Scientist: The target is a BolA family transcriptional regulator: MPHDPLPPTGPVAARLQQKLLAAFAPAEVIVQDDSAKHAGHAGAPAGGESHFSVVVISPQFEGLSRVDRQRRINTVLADELAGPVHALALMARTPAEVGG

The starting binder is a nanobody: QVQLQESGGGLVQPGGSLRLSCAASGLTIRENAIGWFRQAPGKEREFVAMIFAFFDRTDYADSVKGRFTISRDNGKNTVYLQMDSLKPEDTAVYYCAASSGFRRGLTDPSKYDSWGQGTQVTVSS

A model of the two together, with the target as the first chain:
């Protein structure tokens, strides 16, 4: 279907997806590289992969506040956030919250 | 409570333009897929266009590509459908709809949780 998010296209995006799938299993994870929208800013890395939008759907988020969900995701991605990822927009949901 | 309110419909000549608005309350358009569907008398509701603002993704039915443009204003929590080069076959009631997910099949009306009341678009000489 033409509205489906594209699969990860680079090594950082693939690593984000792999780590999130493993940490929040059973999970649906979508990673989008937004770096083209930020190209040309001072300090933006050449070659992209610095800005991402990520959706994680997992029953592991049941009973957690949105802040706690974000904290858990940030813990899983600590290395990437300390390195190549400069900005990360997150939607963390349970299956029930997305019509499950 | 989610509410979607369409506006901007009317009567227009072939080749003309209209801009529809869908104002949302009870949800944020940034975190929901918002679609436009249309229904002509005696026909099933059909997909027109969709936007999922979180990923900046849009999609269009083949019949409207190049003529219609979906956009949004997150600050006003409103989605727009700019309709150019209108044809008589575009005559229909236009509905906006929201889905709380980003699931496959968002061209399918059954995937949308919330619906507006609709606004009539009539393209006639």
């Amino acid at each position: 279907m033409p509205h489906d998010p594209l699969p990860p296209t680079g090594p950082v995006a693939a690593r984000l997806q792999q780590k999130l799938l493993a940490a929040f299993a059973p999970a649906e994870v979508i990673v989008q590289d937004d770096s083209a929208k930020h190209a040309g800013h001072a300090g933006a890395p050449a070659g992209g992969e610095s800005h991402f939008s990520v959706v994680v759907i997992s029953p592991q988020f049941e009973g957690l506040s949105r802040v706690d969900r974000q904290r858990r995701i940030n813990t899983v991605l600590a290395d990437e956030l300390a390195g190549p990822v400069h900005a990360l927009a997150l939607m963390a949901r349970t299956p029930a919250e997305v019509g499950g | 409570q989610v509410q979607l309110q369409e506006s901007g419909g009317g009567l227009v000549q072939p080749g003309g333009s209209l801009r529809l608005s869908c104002a949302a309350s009870g949800l944020t358009i940034r975190e929901n897929a918002i679609g436009w569907f249309r229904q002509a008398p005696g026909k099933e509701r059909e997909f027109v266009a969709m936007i999922f603002a979180f990923f900046d993704r849009t999609d269009y039915a083949d019949s409207v590509k190049g003529r219609f443009t979906i956009s949004r204003d997150n600050g006003k929590n409103t989605v727009y459908l700019q309709m150019d080069s209108l044809k008589p076959e575009d005559t229909a009631v236009y509905y906006c709809a929201a889905s709380s997910g980003f699931r496959r099949g968002l061209t399918d009306p059954s995937k949308y949780d919330s619906w507006g009341q609709g606004t009539q678009v009539t393209v006639s000489s």

How does it sit, numbering each chain sequentially rather than by an antibody scheme?

Colleague: Every structure and effect on binding here is computed, not measured. The binder's CDR2 lies across the target's strands, with Phe54 against target residues 53–55 and 89–91. Binder Phe52, Phe55 and CDR3's Phe102 extend this largely hydrophobic patch. Around it, binder Glu31 forms salt bridges with target Arg66 and Arg93, and binder Asp56 with target Lys37.

Scientist: What does leucine in place of binder Phe55 do?

Colleague: It ranks better and becomes the parent. Leucine still packs against target Ile30, Gln32 and Val55, though without the Ser53 contact or the backbone hydrogen bond to Gln32. Binder Arg103 gains target Ile57, while binder Phe102 loses target Ile30. A smaller hydrophobic group may fit more comfortably.

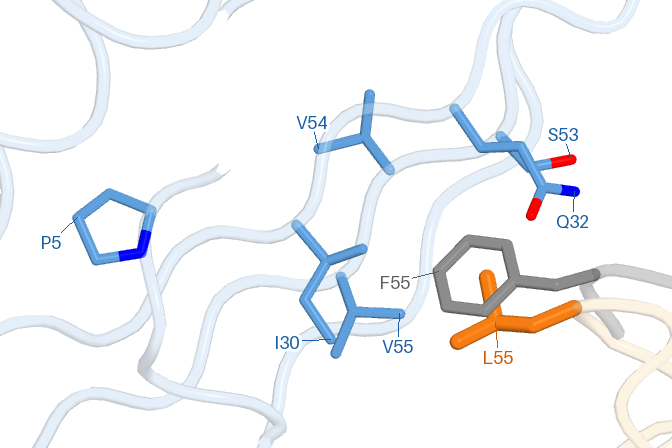
Binder Phe55 (gray) and its leucine replacement (orange), with target residues including Ile30, Gln32 and Val55 (blue). In every panel, a dashed line is a polar contact in that particular model; the text follows the consensus of the predictions, so the two can differ.

Scientist: And glutamine in place of that Leu55?

Colleague: The calculation strongly disfavors it. No reliable pose emerges, perhaps because a polar amide poorly covers target Ile30 and Val55.

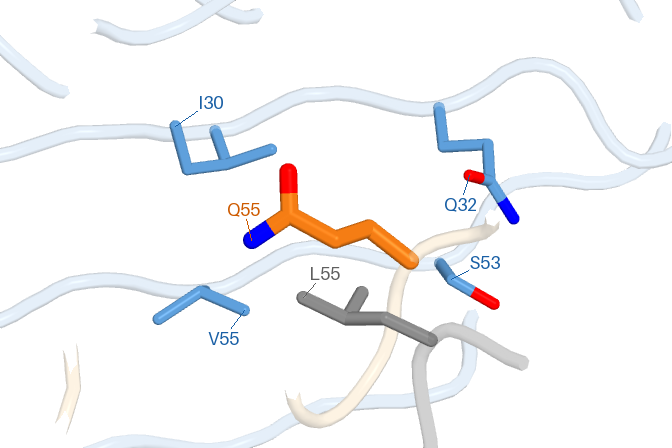
Glutamine in place of binder Leu55, with target Ile30, Gln32 and Val55.

Scientist: What about valine in place of binder Arg103?

Colleague: That variant ranks worse. Arginine forms a salt bridge with target Glu28 and lies against Ile57 and Val98; short, uncharged valine reaches only target Ile30. The pose shifts and binder Arg104 takes over the salt bridge, apparently without making up the loss.

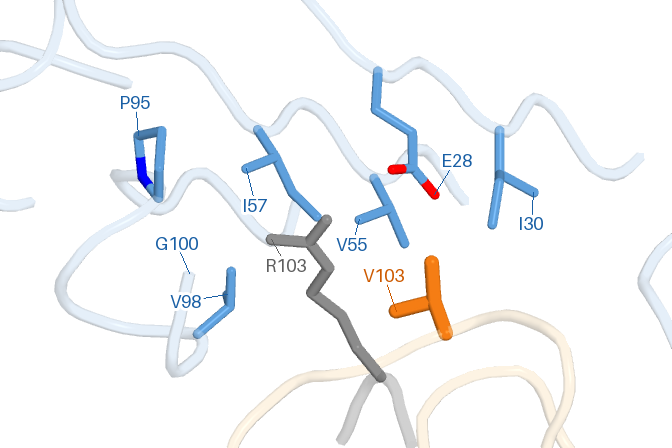
Valine in place of binder Arg103, with target Glu28, Ile30, Ile57 and Val98.

Scientist: Suppose the binder has isoleucine in place of Arg30, arginine in place of Phe52 and asparagine in place of Leu55?

Colleague: It underperforms badly in silico, and its placement is uncertain. Swapping two hydrophobic interface residues for polar ones is a plausible cause, but this variant cannot separate the three replacements.

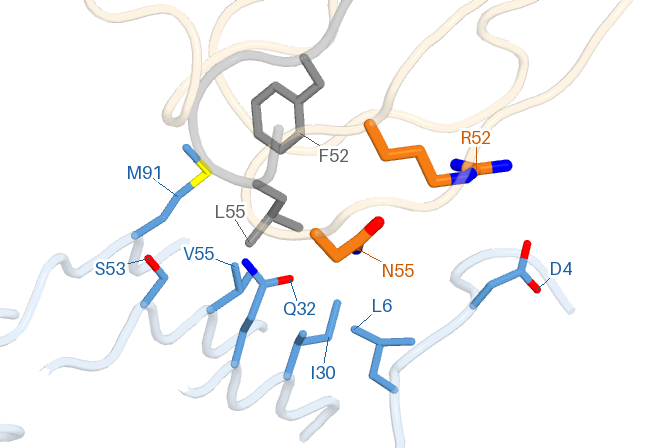
Asparagine and arginine in place of binder Leu55 and Phe52, with target Ile30, Val55 and Met91.

Scientist: How does valine in place of binder Leu55 fare?

Colleague: It ranks about level, so the parent keeps leucine. Valine touches target Ile30 and Gln32 but loses Val55. Elsewhere, binder Arg57 gains target Pro5 and two like-charged pairs draw close. Hydrophobic character seems to matter more here than exact shape.

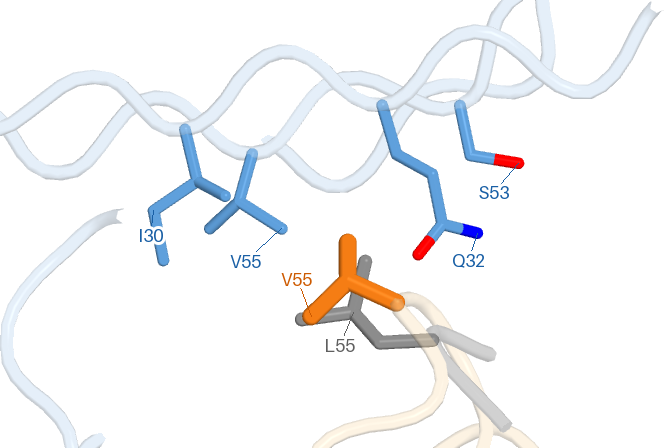
Valine in place of binder Leu55, with target Ile30, Gln32 and Val55.

Scientist: What of valine in place of binder Ile34, asparagine in place of Phe52 and arginine in place of Gly101?

Colleague: Together they are predicted to be harmful. The arginine rests against target Gly99 and hydrogen-bonds to its backbone, but asparagine gives up phenylalanine's packing with target Met91. Binder position 34 makes no lasting contact either way. The lost packing may outweigh the gain.

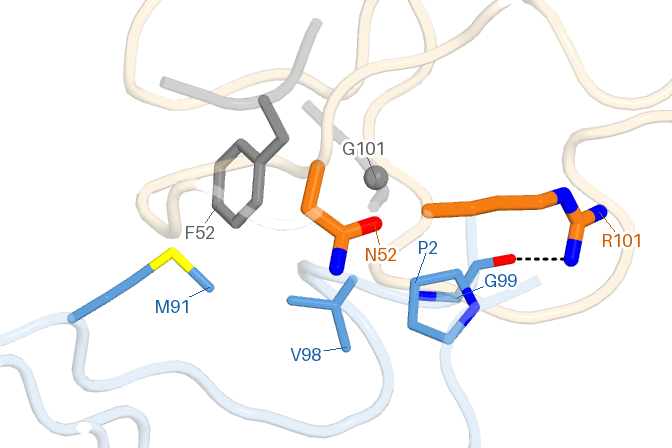
Arginine and asparagine in place of binder Gly101 and Phe52, with target Met91, Val98 and Gly99.

Scientist: And histidine in place of binder Arg103?

Colleague: The calculation favors it, making it the parent. Histidine keeps target Val98 but loses Glu28 and Ile57, while binder Arg104 gains a salt bridge with target Asp4. That pairing may compensate, though the contacts don't fully explain the improvement.

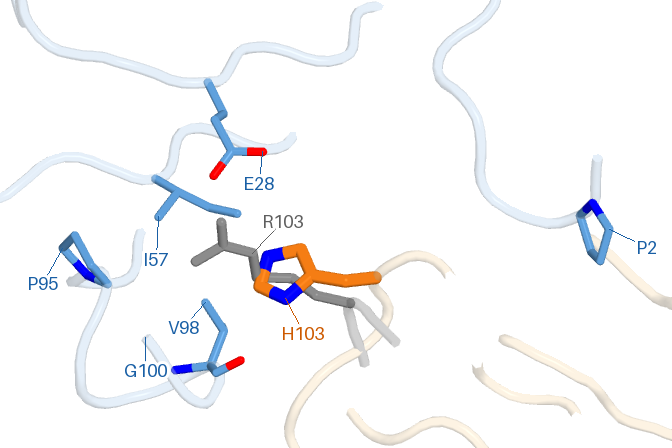
Histidine in place of binder Arg103, with target Glu28, Ile57 and Val98.

Scientist: What about alanine in place of binder Ser100, aspartate in place of Gly101 and arginine in place of His103?

Colleague: This variant outperforms the parent in silico, and all three replacements carry forward. Aspartate settles against target Val98, which glycine only grazes. Arginine regains its earlier contacts and adds hydrogen bonds to the backbone of target Val98 and Gly100, while binder Arg104 loses its salt bridge. Alanine, like serine, only brushes target Glu97 and Val98. No single replacement can take the credit from this comparison.

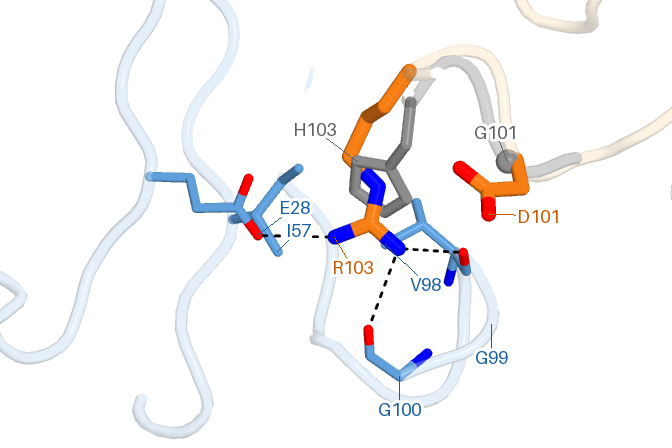
Arginine and aspartate in place of binder His103 and Gly101, with target Glu28, Ile57, Val98 and Gly100.

Scientist: What happens with isoleucine in place of binder Phe52?

Colleague: It ranks far worse. Isoleucine touches target His3 instead of Met91. Binder Phe54 also loses target Ser53 and Val54, and binder Leu55 loses target Val55, suggesting that the ring helps seat CDR2 in this parent.

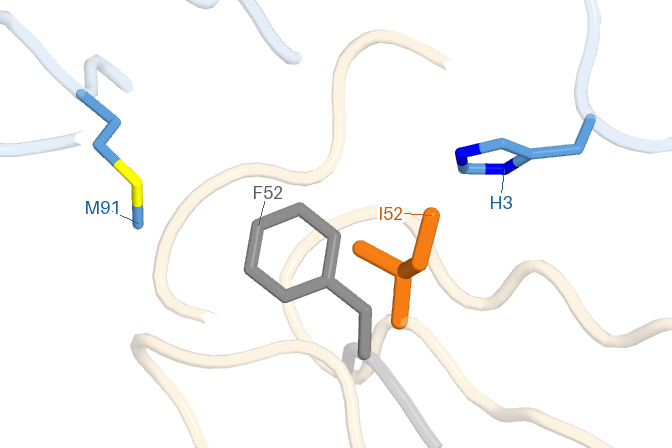
Isoleucine in place of binder Phe52, with target His3 and Met91.

Scientist: And asparagine in place of binder Leu55, by itself?

Colleague: It is predicted to be very harmful, with no dependable pose. As with glutamine, the likely problem is burying an amide where leucine covers target Ile30 and Val55.

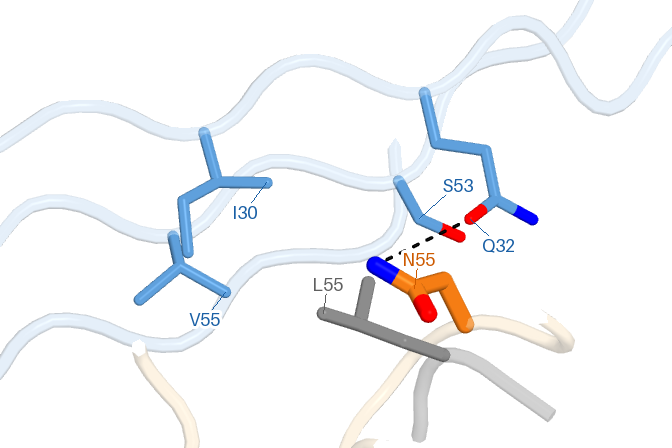
Asparagine in place of binder Leu55, with target Ile30, Gln32 and Val55.

Scientist: How about isoleucine in place of binder Asp101?

Colleague: That is strongly disfavored by the calculation. Isoleucine keeps target Val98 and adds Gly99, but binder Arg103 loses its hydrogen bond to the Val98 backbone, and binder Phe54 loses target Val54. Extra local packing apparently comes at a cost elsewhere.

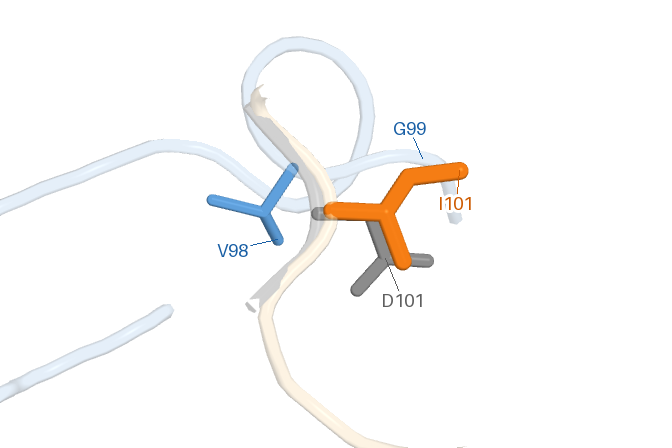
Isoleucine in place of binder Asp101, with target Val98 and Gly99.

Scientist: Suppose the binder takes threonine in place of Ala33, isoleucine in place of Phe52 and proline in place of Phe102?

Colleague: The combination is predicted to be roughly neutral, and the parent stays. Proline keeps phenylalanine's contacts with target Val55, Ile57, Met91 and Val98. Isoleucine loses target Met91, and binder position 33 still has no stable contact. Binder Glu31 and Ala100 gain backbone hydrogen bonds to target Arg93, while some packing elsewhere disappears. Since the isoleucine alone ranks far worse, one or both companions seem to offset it.

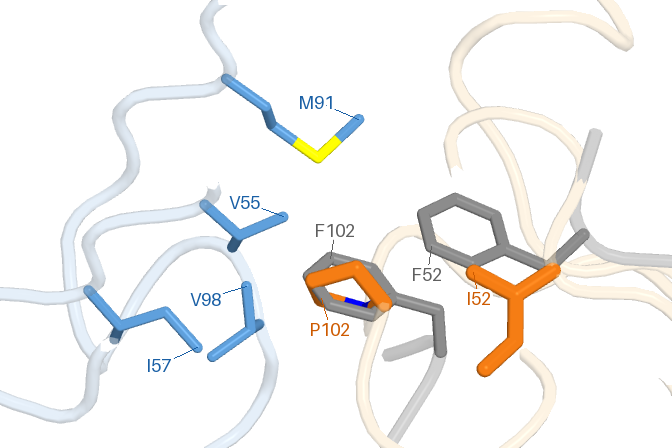
Proline and isoleucine in place of binder Phe102 and Phe52, with target Val55, Ile57, Met91 and Val98.

Scientist: What does tyrosine in place of binder Asp101 do?

Colleague: It underperforms in silico. The ring touches target Glu97 as well as Val98, and binder Met50 and Arg57 reach target Pro2. However, binder Arg103 again loses its hydrogen bond to target Val98, which may matter more.

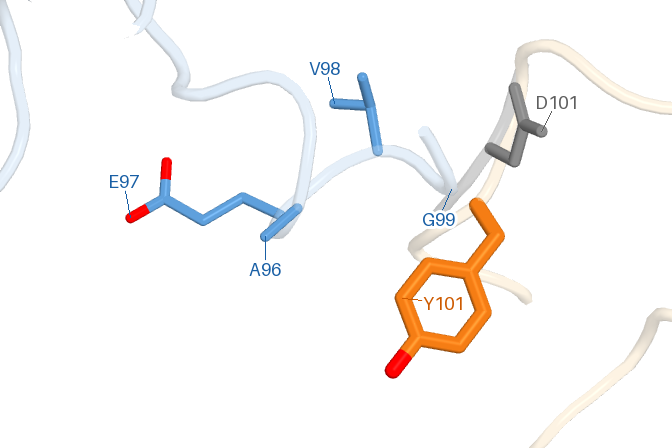
Tyrosine in place of binder Asp101, with target Glu97 and Val98.

Scientist: And methionine in place of both binder Arg30 and Phe54, with serine in place of Arg103?

Colleague: That variant ranks far worse and cannot be placed with confidence. Binder Arg30 only skims target Ala89, so losing the extensive contacts of the other two residues is the likelier cause.

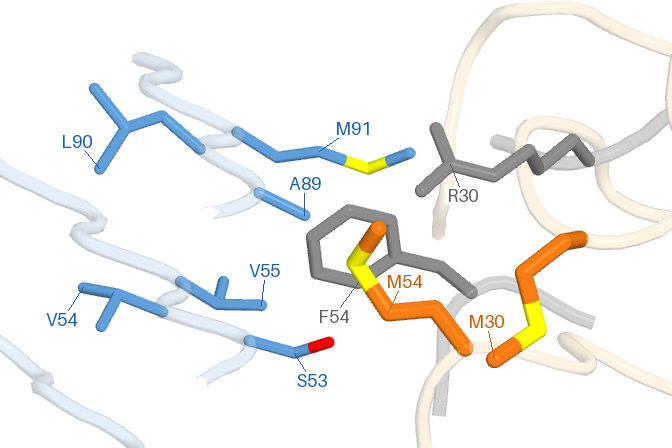
Methionines in place of binder Phe54 and Arg30, with target Val55, Ala89 and Met91.

Scientist: What about valine in place of binder Phe54?

Colleague: The calculation heavily disfavors it. Phenylalanine spans target Ser53, Val54, Val55, Ala89, Leu90 and Met91. Valine retains the Met91 packing and makes a backbone hydrogen bond to Ser53, but seems too small to cover both strands.

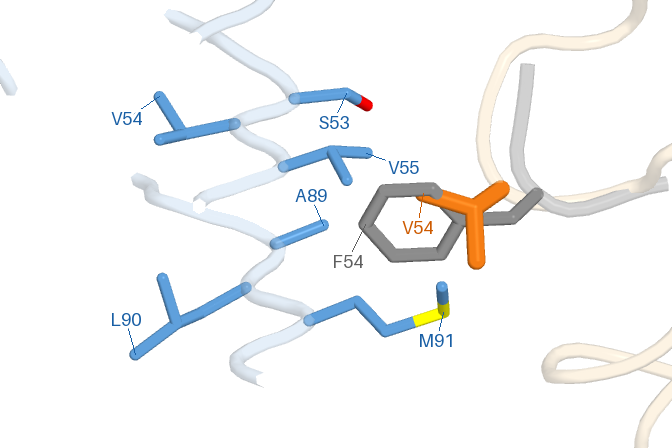
Valine in place of binder Phe54, with target Ser53, Val55, Ala89 and Met91.

Scientist: And glycine in place of binder Asp101?

Colleague: This reversion ranks worse, so aspartate itself contributes. Glycine scarcely reaches target Val98, and new contacts elsewhere with target Pro2 and Gln32 apparently don't compensate. As with isoleucine and tyrosine, binder Arg103 loses its hydrogen bond to target Val98. Aspartate may hold CDR3 in a shape that permits that bond.

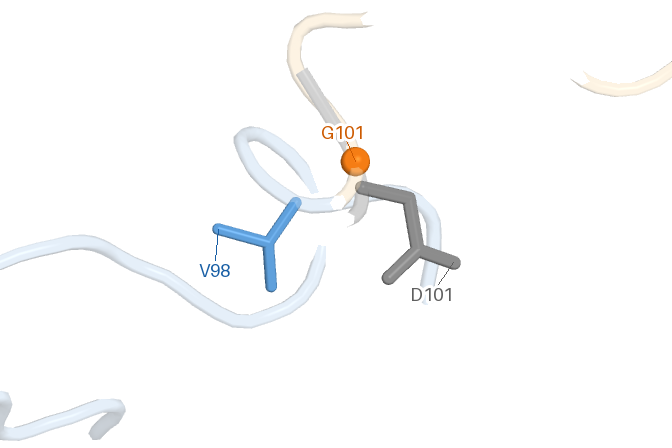
Glycine in place of binder Asp101, with target Val98.

Scientist: Which design ranks best overall?

Colleague: The current parent: QVQLQESGGGLVQPGGSLRLSCAASGLTIRENAIGWFRQAPGKEREFVAMIFAFLDRTDYADSVKGRFTISRDNGKNTVYLQMDSLKPEDTAVYYCAASADFRRGLTDPSKYDSWGQGTQVTVSS

It has leucine in place of Phe55, alanine in place of Ser100 and aspartate in place of Gly101, with Arg103 restored. It ranks far better than the start, and its interface is confidently predicted.

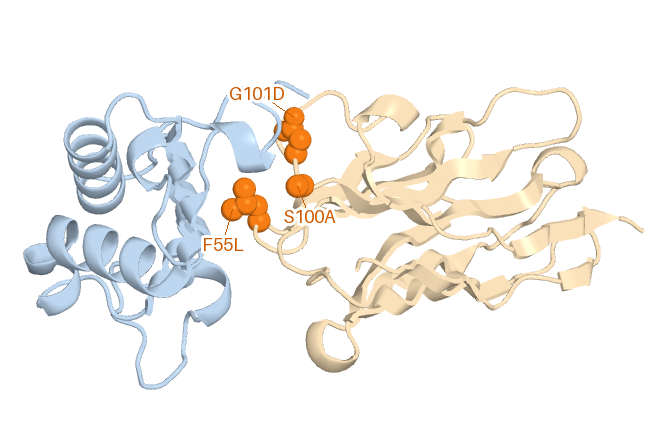
The final complex, with the target pale blue, the binder pale orange and side chains differing from the start as orange spheres.

Scientist: So what does this target want from a binder?

Colleague: The predictions favor hydrophobic cover for its strands: a broad ring at binder position 54, an aliphatic residue such as leucine or valine at 55, and phenylalanine at 52 against target Met91. Binder position 102 adds nonpolar packing, with proline tolerated in one combination.

At the edge, they favor binder Asp101 alongside Arg103, which reaches target Glu28 and the C-terminal backbone, although histidine ranks better at 103 when the binder has Ser100 and Gly101. Salt bridges from binder Glu31 and Asp56 to target Arg93 and Lys37 persist, but no variant tests them.

For the binder, the predictions argue against polar amides at 55, a small side chain at 54, isoleucine alone at 52, valine at 103, and trading Asp101 for glycine or a bulky hydrophobic residue, even one that touches more of the target.